A phenylalanine on a helix is the landmark of this site, an aromatic ring among leucines, a methionine and several charged side chains. It belongs to a bacterial polymerase nucleotidyl transferase domain-containing protein, and the binder is a nanobody. Every structure and outcome here is a prediction, with no binding measurements behind it.

Target sequence: MNKSEIIEILKTLKPQYQQEGMNIVGLFGSFARGEEKSDSDVDIVYEIEKGKTFSMFKYLKYLADLEKSLQHKVDLVRAETIKTDLKPYIYKDMIYV

Starting nanobody: QVQLQESGGGLVQAGGSLRLSCAASGNTSNILTMGWYRQAPGKERELVAGILPSGRTAYADSVKGRFTISRDNAKNTVYLQMNSLKPEDTAVYYCAVEDDNGTNSGDDVDYWGQGTQVTVSS

Here is the predicted structure of the unmutated complex.
Amino acid sequence: MNKSEIIEILKTLKPQYQQEGMNIVGLFGSFARGEEKSDSDVDIVYEIEKGKTFSMFKYLKYLADLEKSLQHKVDLVRAETIKTDLKPYIYKDMIYV
Amino acid sequence: QVQLQESGGGLVQAGGSLRLSCAASGNTSNILTMGWYRQAPGKERELVAGILPSGRTAYADSVKGRFTISRDNAKNTVYLQMNSLKPEDTAVYYCAVEDDNGTNSGDDVDYWGQGTQVTVSS
């Protein structure tokens, strides 16, 4: 599975998740750069709608759903908690969904 | 219907360890997330740790590095290894299960255990 196929799946899932207040922002990391290996994780940035709560169980639910849909291990990173020092590295290569 | 049976709570000195277990029985074929919440007197119930069938985990910041969640999918049993216990860990610990029957935007827990007391003395 390449980045184009991943982006198509994420675009399909985005409106469904957004109804629950979970907004997929984009793809970053090795898949976004075209440098993925067979065991590479799919790295995804998401955000939570202001005023919504987002439990650890909810996080695990989305993680499971994404891993099933993408058939890869997923790293799900919340935009609101990205450390300032890491932002340039994450957003530099990001493909927005 | 899923029934949850917790065990392993008790009284322990600060710095000590306990291992909690929770076995699920009944209609267990759709269990997704298993985990632990805790509630100290006068406080709201808070999530401690959760684990997927795949083994993926998440932890509250207050317990990272000290607590380890694990699960035996064949036995539908979740465990919480609690090391380096502090008086602040004193609480009733509740087993929690989410089944894979849909998506809700509220509280995702479908089944709760009765709770097991953990008391950490100084």
């Amino acid at each position: 599975m390449n980045k184009s196929e991943i982006i198509e799946i994420l675009k399909t899932l985005k409106p469904q998740y957004q109804q629950e207040g979970m907004n997929i922002v984009g793809l970053f990391g090795s898949f976004a750069r075209g440098e993925e290996k067979s065991d590479s994780d799919v790295d995804i940035v998401y955000e939570i709608e202001k005023g919504k709560t987002f439990s650890m169980f909810k996080y695990l639910k989305y993680l499971a759903d994404l891993e099933k849909s993408l058939q890869h291990k997923v790293d799900l990173v919340r935009a609101e908690t990205i450390k300032t020092d890491l932002k340039p590295y994450i957003y530099k290569d990001m493909i927005y969904v | 219907q899923v029934q949850l049976q917790e065990s392993g709570g008790g009284l322990v000195q600060a710095g000590g360890s306990l291992r909690l277990s929770c076995a699920a029985s009944g209609n267990t074929s759709n269990i997704l997330t298993m985990g632990w919440y805790r509630q100290a007197p006068g406080k709201e119930r808070e999530l401690v740790a959760g684990i997927l069938p795949s083994g993926r985990t998440a932890y509250a910041d207050s317990v990272k590095g000290r607590f380890t969640i694990s699960r035996d999918n064949a036995k539908n049993t979740v465990y919480l290894q609690m090391n380096s216990l502090k008086p602040e860990d004193t609480a009733v610990y509740y087993c929690a299960v989410e089944d894979d029957n849909g998506t809700n935007s509220g509280d995702d827990v479908d089944y709760w255990g009765q709770g097991t007391q953990v008391t950490v003395s100084s």

Numbering runs sequentially along each chain rather than following an antibody scheme. In the starting model, the nanobody's Thr33, Tyr37, Leu47, Ala96, Glu98, Asp108 and Val109 surround that ring, the target's Phe57, while CDR2 reaches toward the target's Leu60 and Glu67. All mutations are in the nanobody, and each mutant is compared with the parent, meaning the best design so far.

What happens when CDR2 changes proline 53 to serine?

Result: The calculation disfavors the mutant. Pro53 has no steady contact with the target, yet with serine the nanobody cannot be placed with confidence. Proline restricts the backbone, so it may help shape the loop for neighbors that do touch.

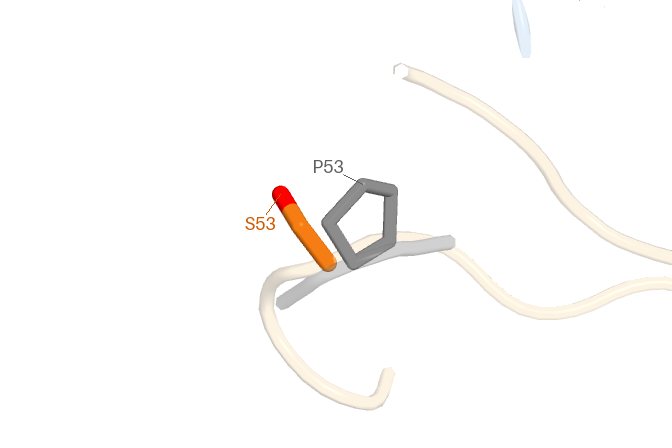
Proline 53 to serine, with the old side chain gray and the new one orange; target residues, blue in these close-ups, are too distant to appear here. These views use one predicted model apiece and draw its polar contacts as dashes; the text counts only contacts that most of the models share.

How about tyrosine 59 to asparagine in CDR2, with valine 109 to isoleucine in CDR3?

Result: The calculation has no preference, and the parent stays. Position 59 only grazes the target's Met56 with either side chain. Ile109 rests on the target's Phe57 as valine does, and its extra carbon finds no new partner.

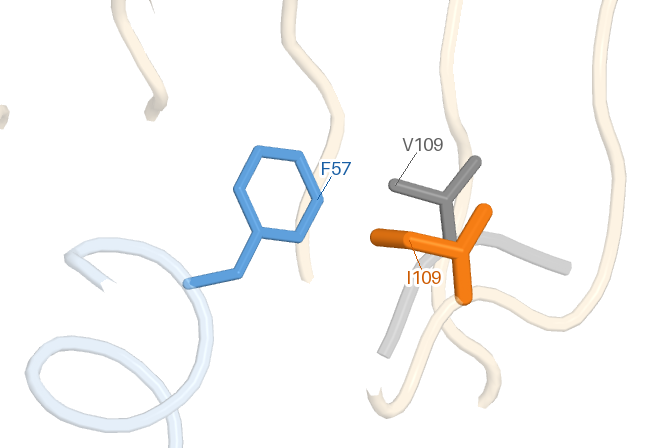
Valine 109 to isoleucine, beside the target's Phe57.

What follows from leucine 52 to glutamine in CDR2 and serine 105 to threonine in CDR3?

Result: This pair is disfavored by the calculation. The parent's Leu52 lies against the target's Leu60 and Ala64, whereas Ser105 only brushes the target's Glu20 and Lys58. The mutant has no reliable pose. A polar amide plausibly suits that greasy patch poorly, though the two mutations cannot be separated.

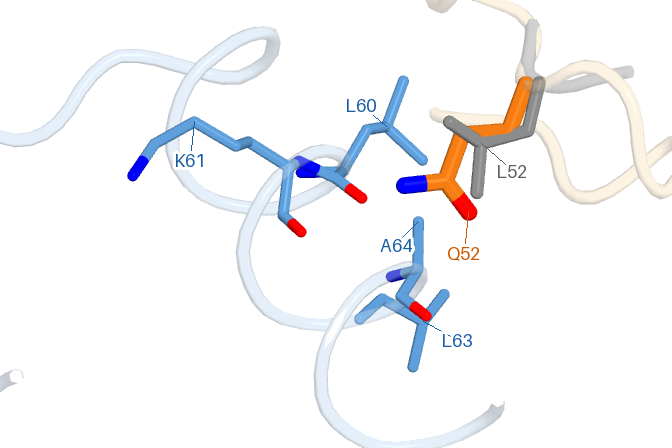
Leucine 52 to glutamine, laid onto the parent's pose near the target's Leu60, Lys61, Leu63 and Ala64.

What does methionine 34 to leucine do in CDR1?

Result: It is disfavored. Met34 hardly touches the target's Phe57, but the leucine version has no dependable placement, which the contacts do not explain. This position usually points into a nanobody's core, so a branched replacement might disturb the loop's support.

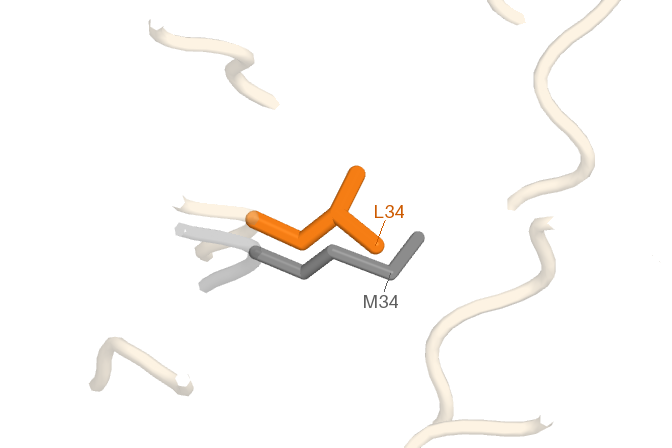
Methionine 34 to leucine, with no target residue near enough to draw.

And glycine 106 to glutamate, in CDR3?

Result: The outcome is essentially unchanged, so the parent is kept. Neither residue makes lasting contact with the target, and the added negative charge finds no partner.

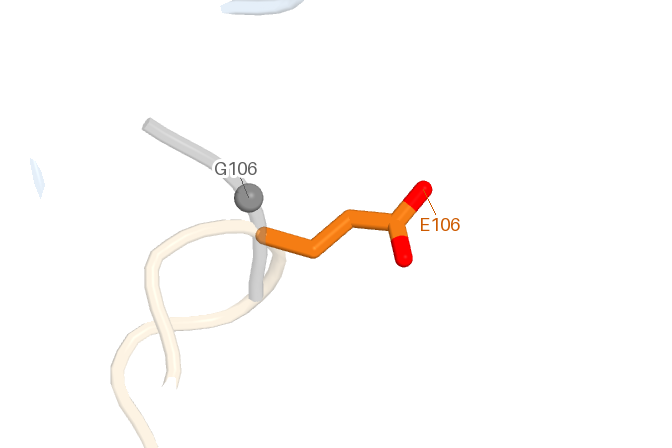
Glycine 106 to glutamate, with no target residue in range.

How does threonine 33 to leucine in CDR1 fare alongside threonine 103 to tyrosine in CDR3?

Result: The calculation rates mutant and parent about equally, and neither mutation is kept. Thr33 contacts only the target's Phe57, while leucine also reaches Leu60 and Lys61. Position 103 stays unengaged. The nanobody's Asp107 gains a hydrogen bond to the target's Ser55, but its Asp108 loses contact with the target's Lys58.

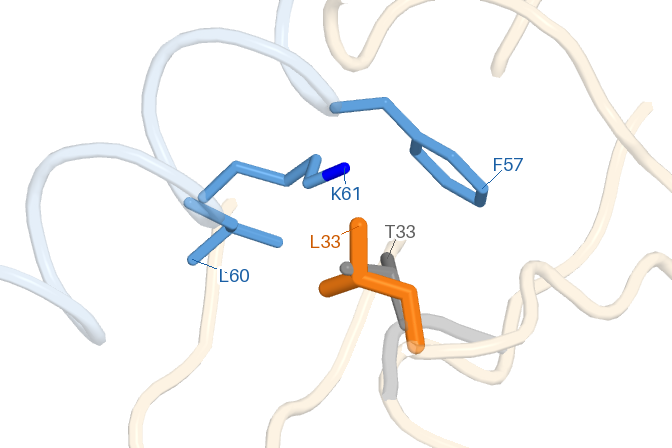
Threonine 33 to leucine, with the target's Phe57, Leu60 and Lys61.

What comes of arginine 56 to lysine in CDR2?

Result: The calculation disfavors the swap. Arg56 packs against the target's Leu63 and Lys73, despite the latter's like charge, forms a salt bridge with Glu67 and hydrogen bonds to the backbone of Val74. With lysine, the pose becomes uncertain. The charge is preserved, so arginine's reach and its ability to donate hydrogen bonds in several directions probably matter.

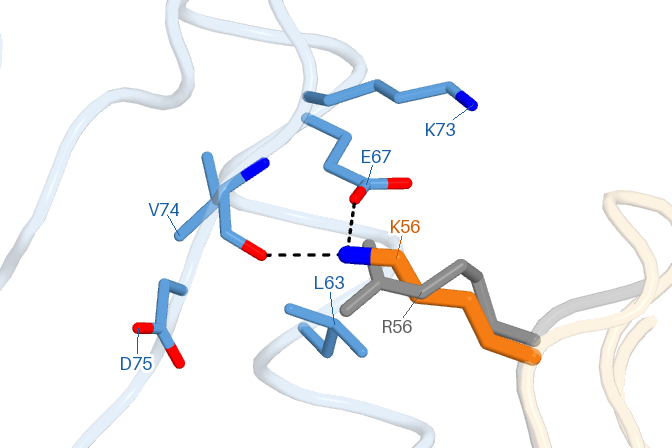
Arginine 56 to lysine, near the target's Leu63, Glu67, Lys73, Val74 and Asp75.

What about threonine 33 to isoleucine in CDR1?

Result: This mutant is favored by the calculation and becomes the parent. Ile33 keeps the contact with the target's Phe57 and adds Leu60 and Lys61. Isoleucine branches next to the backbone, like threonine, but is larger and entirely nonpolar, a likely match for the ring, the leucine and the lysine's hydrocarbon stem.

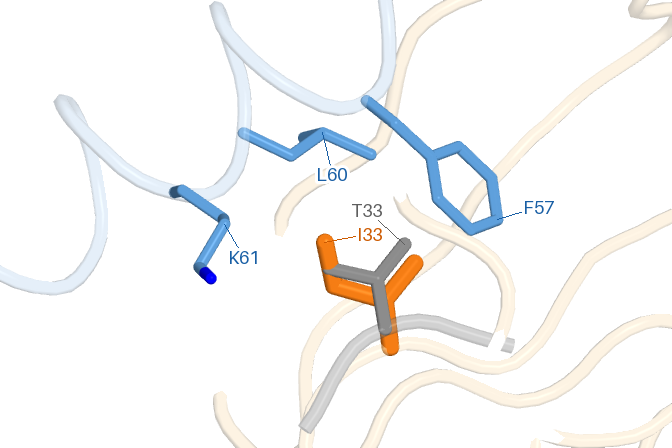
Threonine 33 to isoleucine, with the target's Phe57, Leu60 and Lys61.

Where do leucine 32 to isoleucine in CDR1 and arginine 56 to proline in CDR2 lead?

Result: The pair is strongly disfavored, and no trustworthy pose emerges. Leu32 only skims the target's Lys61 and Ala64, whereas Arg56 holds Glu67 and the Val74 backbone. Proline can supply neither polar interaction and may distort the loop. That makes it the likelier cause, although Ile32 is untested alone.

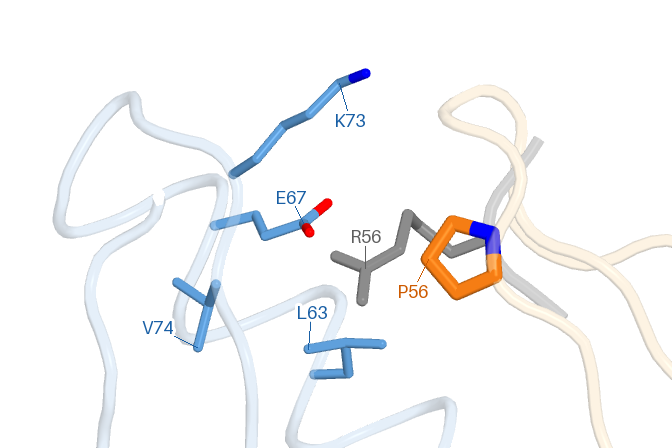
Arginine 56 to proline, near the target's Leu63, Glu67, Lys73 and Val74.

What is the effect of glycine 50 to leucine in CDR2?

Result: The calculation prefers the parent. Gly50 scarcely meets the target's Leu60, while leucine presses against both Leu60 and Phe57. Three other nanobody residues lose target contacts: Ile33 with Leu60, Leu47 with Phe57 and Arg56 with Lys73. The new bulk seems to crowd out existing packing.

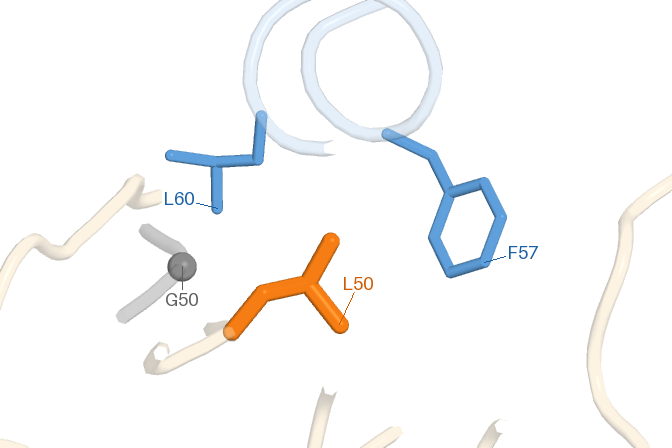
Glycine 50 to leucine, beside the target's Phe57 and Leu60.

What if CDR3 takes threonine 103 to leucine and serine 105 to glutamate?

Result: The calculation favors the pair, and both carry forward. Neither position has a steady contact in the parent. Leu103 now nestles against the target's Tyr17, Lys61, Tyr62 and Asp65, and the nanobody's Gly102 backbone hydrogen bonds to that lysine. Glu105 lands near the target's Glu20, a potentially repulsive pairing. Engaging more of the loop may explain the gain, but neither mutation can claim it alone.

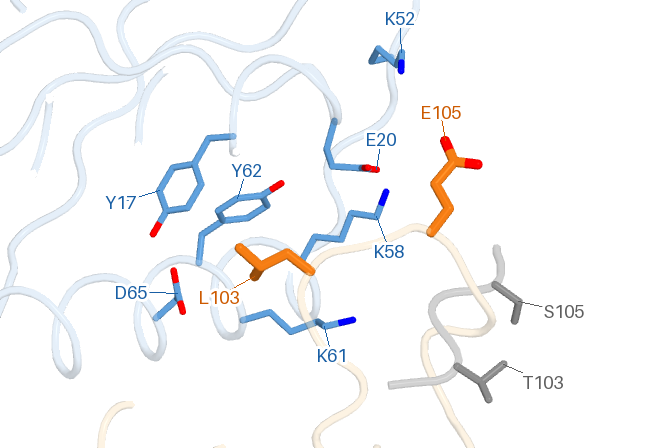
Threonine 103 to leucine and serine 105 to glutamate, with the old binder laid onto the new pose near the target's Tyr17, Glu20, Lys61, Tyr62 and Asp65.

How does glycine 50 to leucine behave with glutamate 98 to glutamine in CDR3?

Result: The combination is disfavored. Leu50 turns light contacts with the target's Met56, Phe57 and Leu60 into packing, but the nanobody's Ile33 and Leu47 again lose their contacts with Leu60 and Phe57, respectively. Gln98 stays on the ring yet gives up glutamate's salt bridge to the target's Lys61. The nanobody's Asp107 also reaches the ring. Crowding at position 50 could be explanation enough.

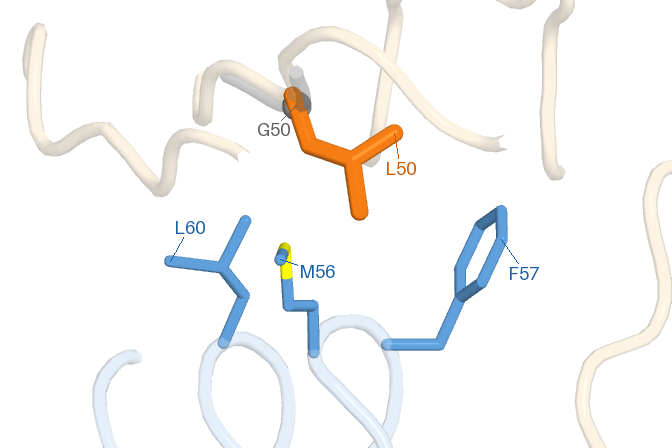
Glycine 50 to leucine, with the target's Met56, Phe57 and Leu60.

What happens in CDR1 with leucine 32 to tyrosine and isoleucine 33 to leucine?

Result: The calculation disfavors this mutant by a wide margin. Tyr32 only grazes the target's Ala64, dropping leucine's faint contact with Lys61. Leu33 keeps the target's Phe57 and Leu60 and adds Lys61. Meanwhile, the nanobody's Tyr37 loses its packing on Phe57, and its Glu98 no longer packs against Lys61. The reshaped loop may unsettle its neighbors, with each mutation's share unclear.

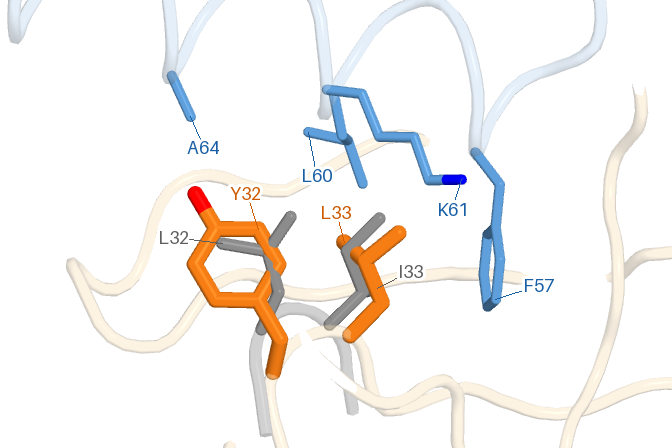
Leucine 32 to tyrosine and isoleucine 33 to leucine, near the target's Phe57, Leu60, Lys61 and Ala64.

What about threonine 57 to serine in CDR2, plus glutamate 98 to serine and aspartate 99 to leucine in CDR3?

Result: The trio is favored by the calculation and forms the new parent. The nanobody's position 57 still just brushes the target's Leu60. Ser98 stays against the target's Phe57 and replaces the salt bridge to Lys61 with a hydrogen bond. Leu99 lightly touches that lysine, where aspartate has no steady contact. The nanobody's Leu32 now packs on it too, while Gly102 loses its hydrogen bond. Less charged surroundings may suit the lysine's stem, but the credit belongs to the set.

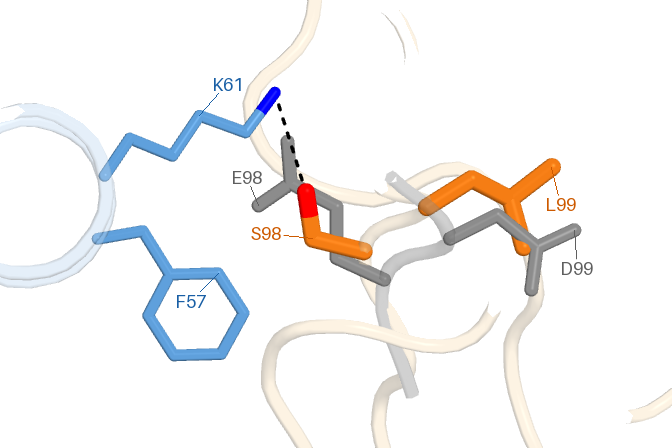
Glutamate 98 to serine and aspartate 99 to leucine, beside the target's Phe57 and Lys61.

How do glycine 50 to serine in CDR2 and leucine 103 to glutamate in CDR3 fare?

Result: They are heavily disfavored. Ser50 packs on the target's Phe57, but Glu103 abandons leucine's place among the target's Tyr17, Lys61, Tyr62 and Asp65, only brushing Glu20 and Lys61. The nanobody's Glu105 now lies against Glu20. Another negative charge near the target's acidic residues could be costly, as could filling the space at position 50.

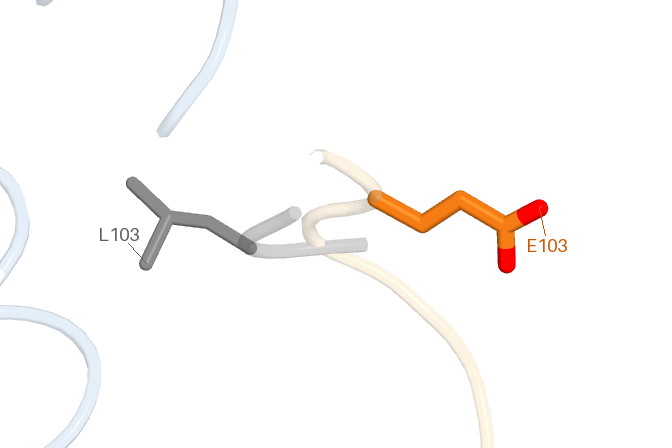
Leucine 103 to glutamate, with the old binder laid onto the new pose and no target residue close enough to show.

What does valine 109 to alanine do in CDR3?

Result: The calculation is indifferent, and valine stays. Alanine hardly reaches the target's Phe57, and the nanobody's Asp108 also slips off the ring. Its Glu105 moves away from the target's Glu20, perhaps compensating. With isoleucine also tolerated earlier, position 109 appears relaxed about size.

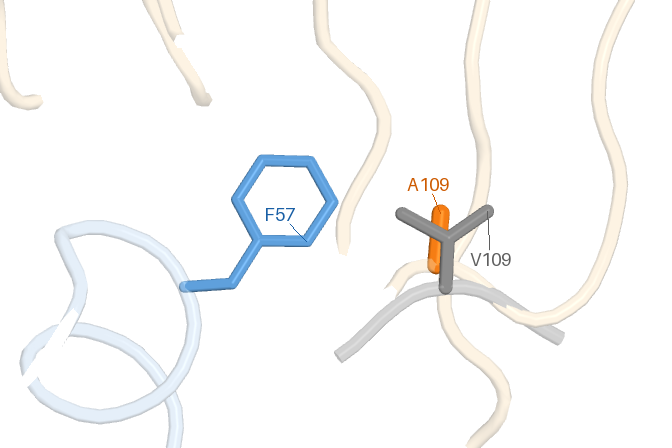
Valine 109 to alanine, beside the target's Phe57.

And isoleucine 33 to leucine on its own?

Result: Leucine is disfavored by the calculation. Both isomers contact the target's Phe57, Leu60 and Lys61, but the nanobody's Leu32 loses its packing on Lys61. Shape seems to count as well as greasiness, which fits the lack of gain from the earlier mutants containing Leu33.

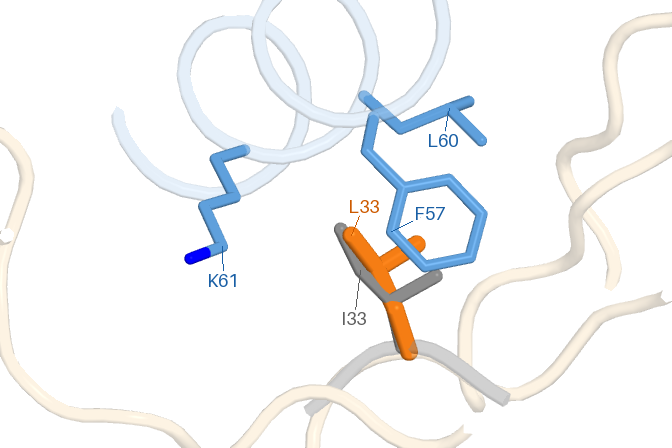
Isoleucine 33 to leucine, with the target's Phe57, Leu60 and Lys61.

What follows from leucine 103 to threonine in CDR3?

Result: The two designs come out about level, and leucine is retained. Threonine trades the packing around the target's Tyr17 and Tyr62 for a hydrogen bond to Glu20. The nanobody's Leu99 backbone gains a hydrogen bond to the target's Lys61, and its Asn104 bonds with the target's Glu20 and Lys58, replacing a backbone bond from Glu105 to Glu20. The loop apparently has a polar alternative to leucine's packing.

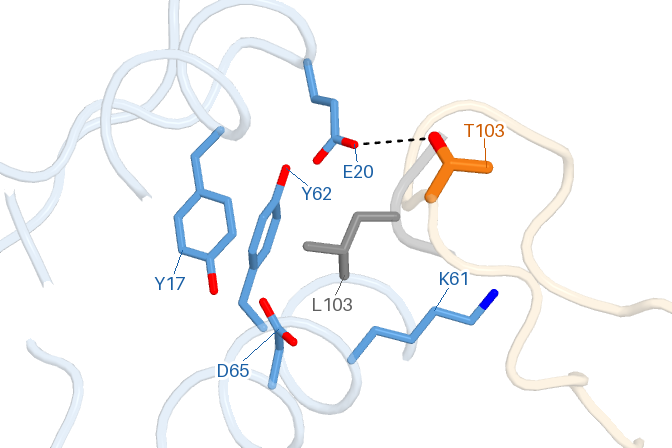
Leucine 103 to threonine, near the target's Tyr17, Glu20, Lys61, Tyr62 and Asp65.

What comes of glutamate 105 to serine with glycine 106 to aspartate in CDR3?

Result: The calculation sees little difference, so the parent stands. Replacing Glu105 removes a salt bridge to the target's Lys52 and a backbone hydrogen bond to Glu20, but also the like-charge pairing with Glu20. Ser105 takes over Gly106's backbone bond to the target's Lys58, Asp106 has no steady contact, and the nanobody's Asn104 settles against Glu20. These exchanges seem to cancel.

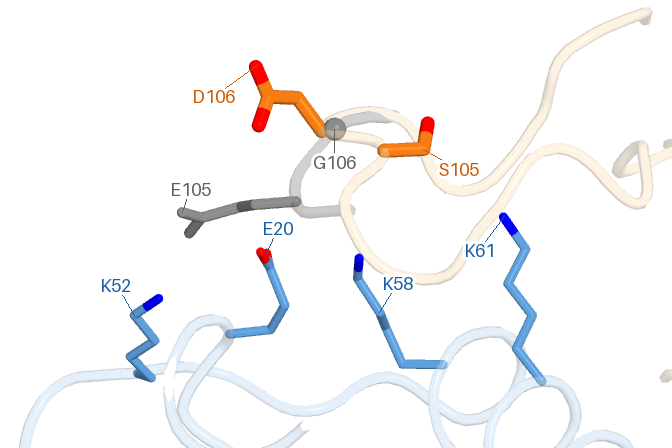
Glutamate 105 to serine and glycine 106 to aspartate, near the target's Glu20, Lys52, Lys58 and Lys61.

The best design overall carries Ile33, Ser57, Ser98, Leu99, Leu103 and Glu105. The calculation strongly favors it over the starting nanobody and models its interface with confidence.

Final nanobody: QVQLQESGGGLVQAGGSLRLSCAASGNTSNILIMGWYRQAPGKERELVAGILPSGRSAYADSVKGRFTISRDNAKNTVYLQMNSLKPEDTAVYYCAVSLDNGLNEGDDVDYWGQGTQVTVSS

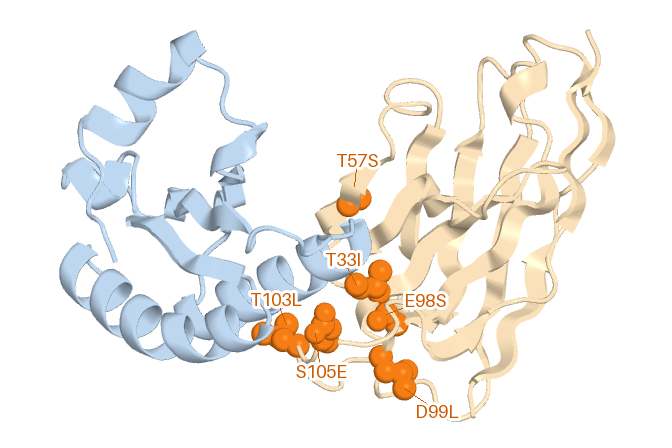
The final complex, with the target pale blue, the nanobody pale orange and the side chains that differ from the start as orange spheres.

For this target, the predictions favor a close, largely nonpolar fit around its Phe57 and Leu60. On the nanobody, that means isoleucine at 33, supported by Tyr37, Leu47 and Leu52, with glycine leaving room at 50. Arg56 is preferred for reaching the target's Glu67 and Val74 backbone. Around the target's Lys61, the favored design combines Leu32 packing with a hydrogen bond from Ser98.

The rest of CDR3 has more latitude. Position 103 can use leucine for packing or threonine for hydrogen bonding, position 109 accepts nonpolar side chains of several sizes, and the salt bridge from Glu105 appears replaceable.

The predictions argue against leucine at 33 or 50, lysine at 56, and the tested replacements of Met34 and Pro53, even though those two have little direct contact. Glutamine at 52, proline at 56, tyrosine at 32, serine at 50 and glutamate at 103 also call for caution, although each appears only alongside another mutation.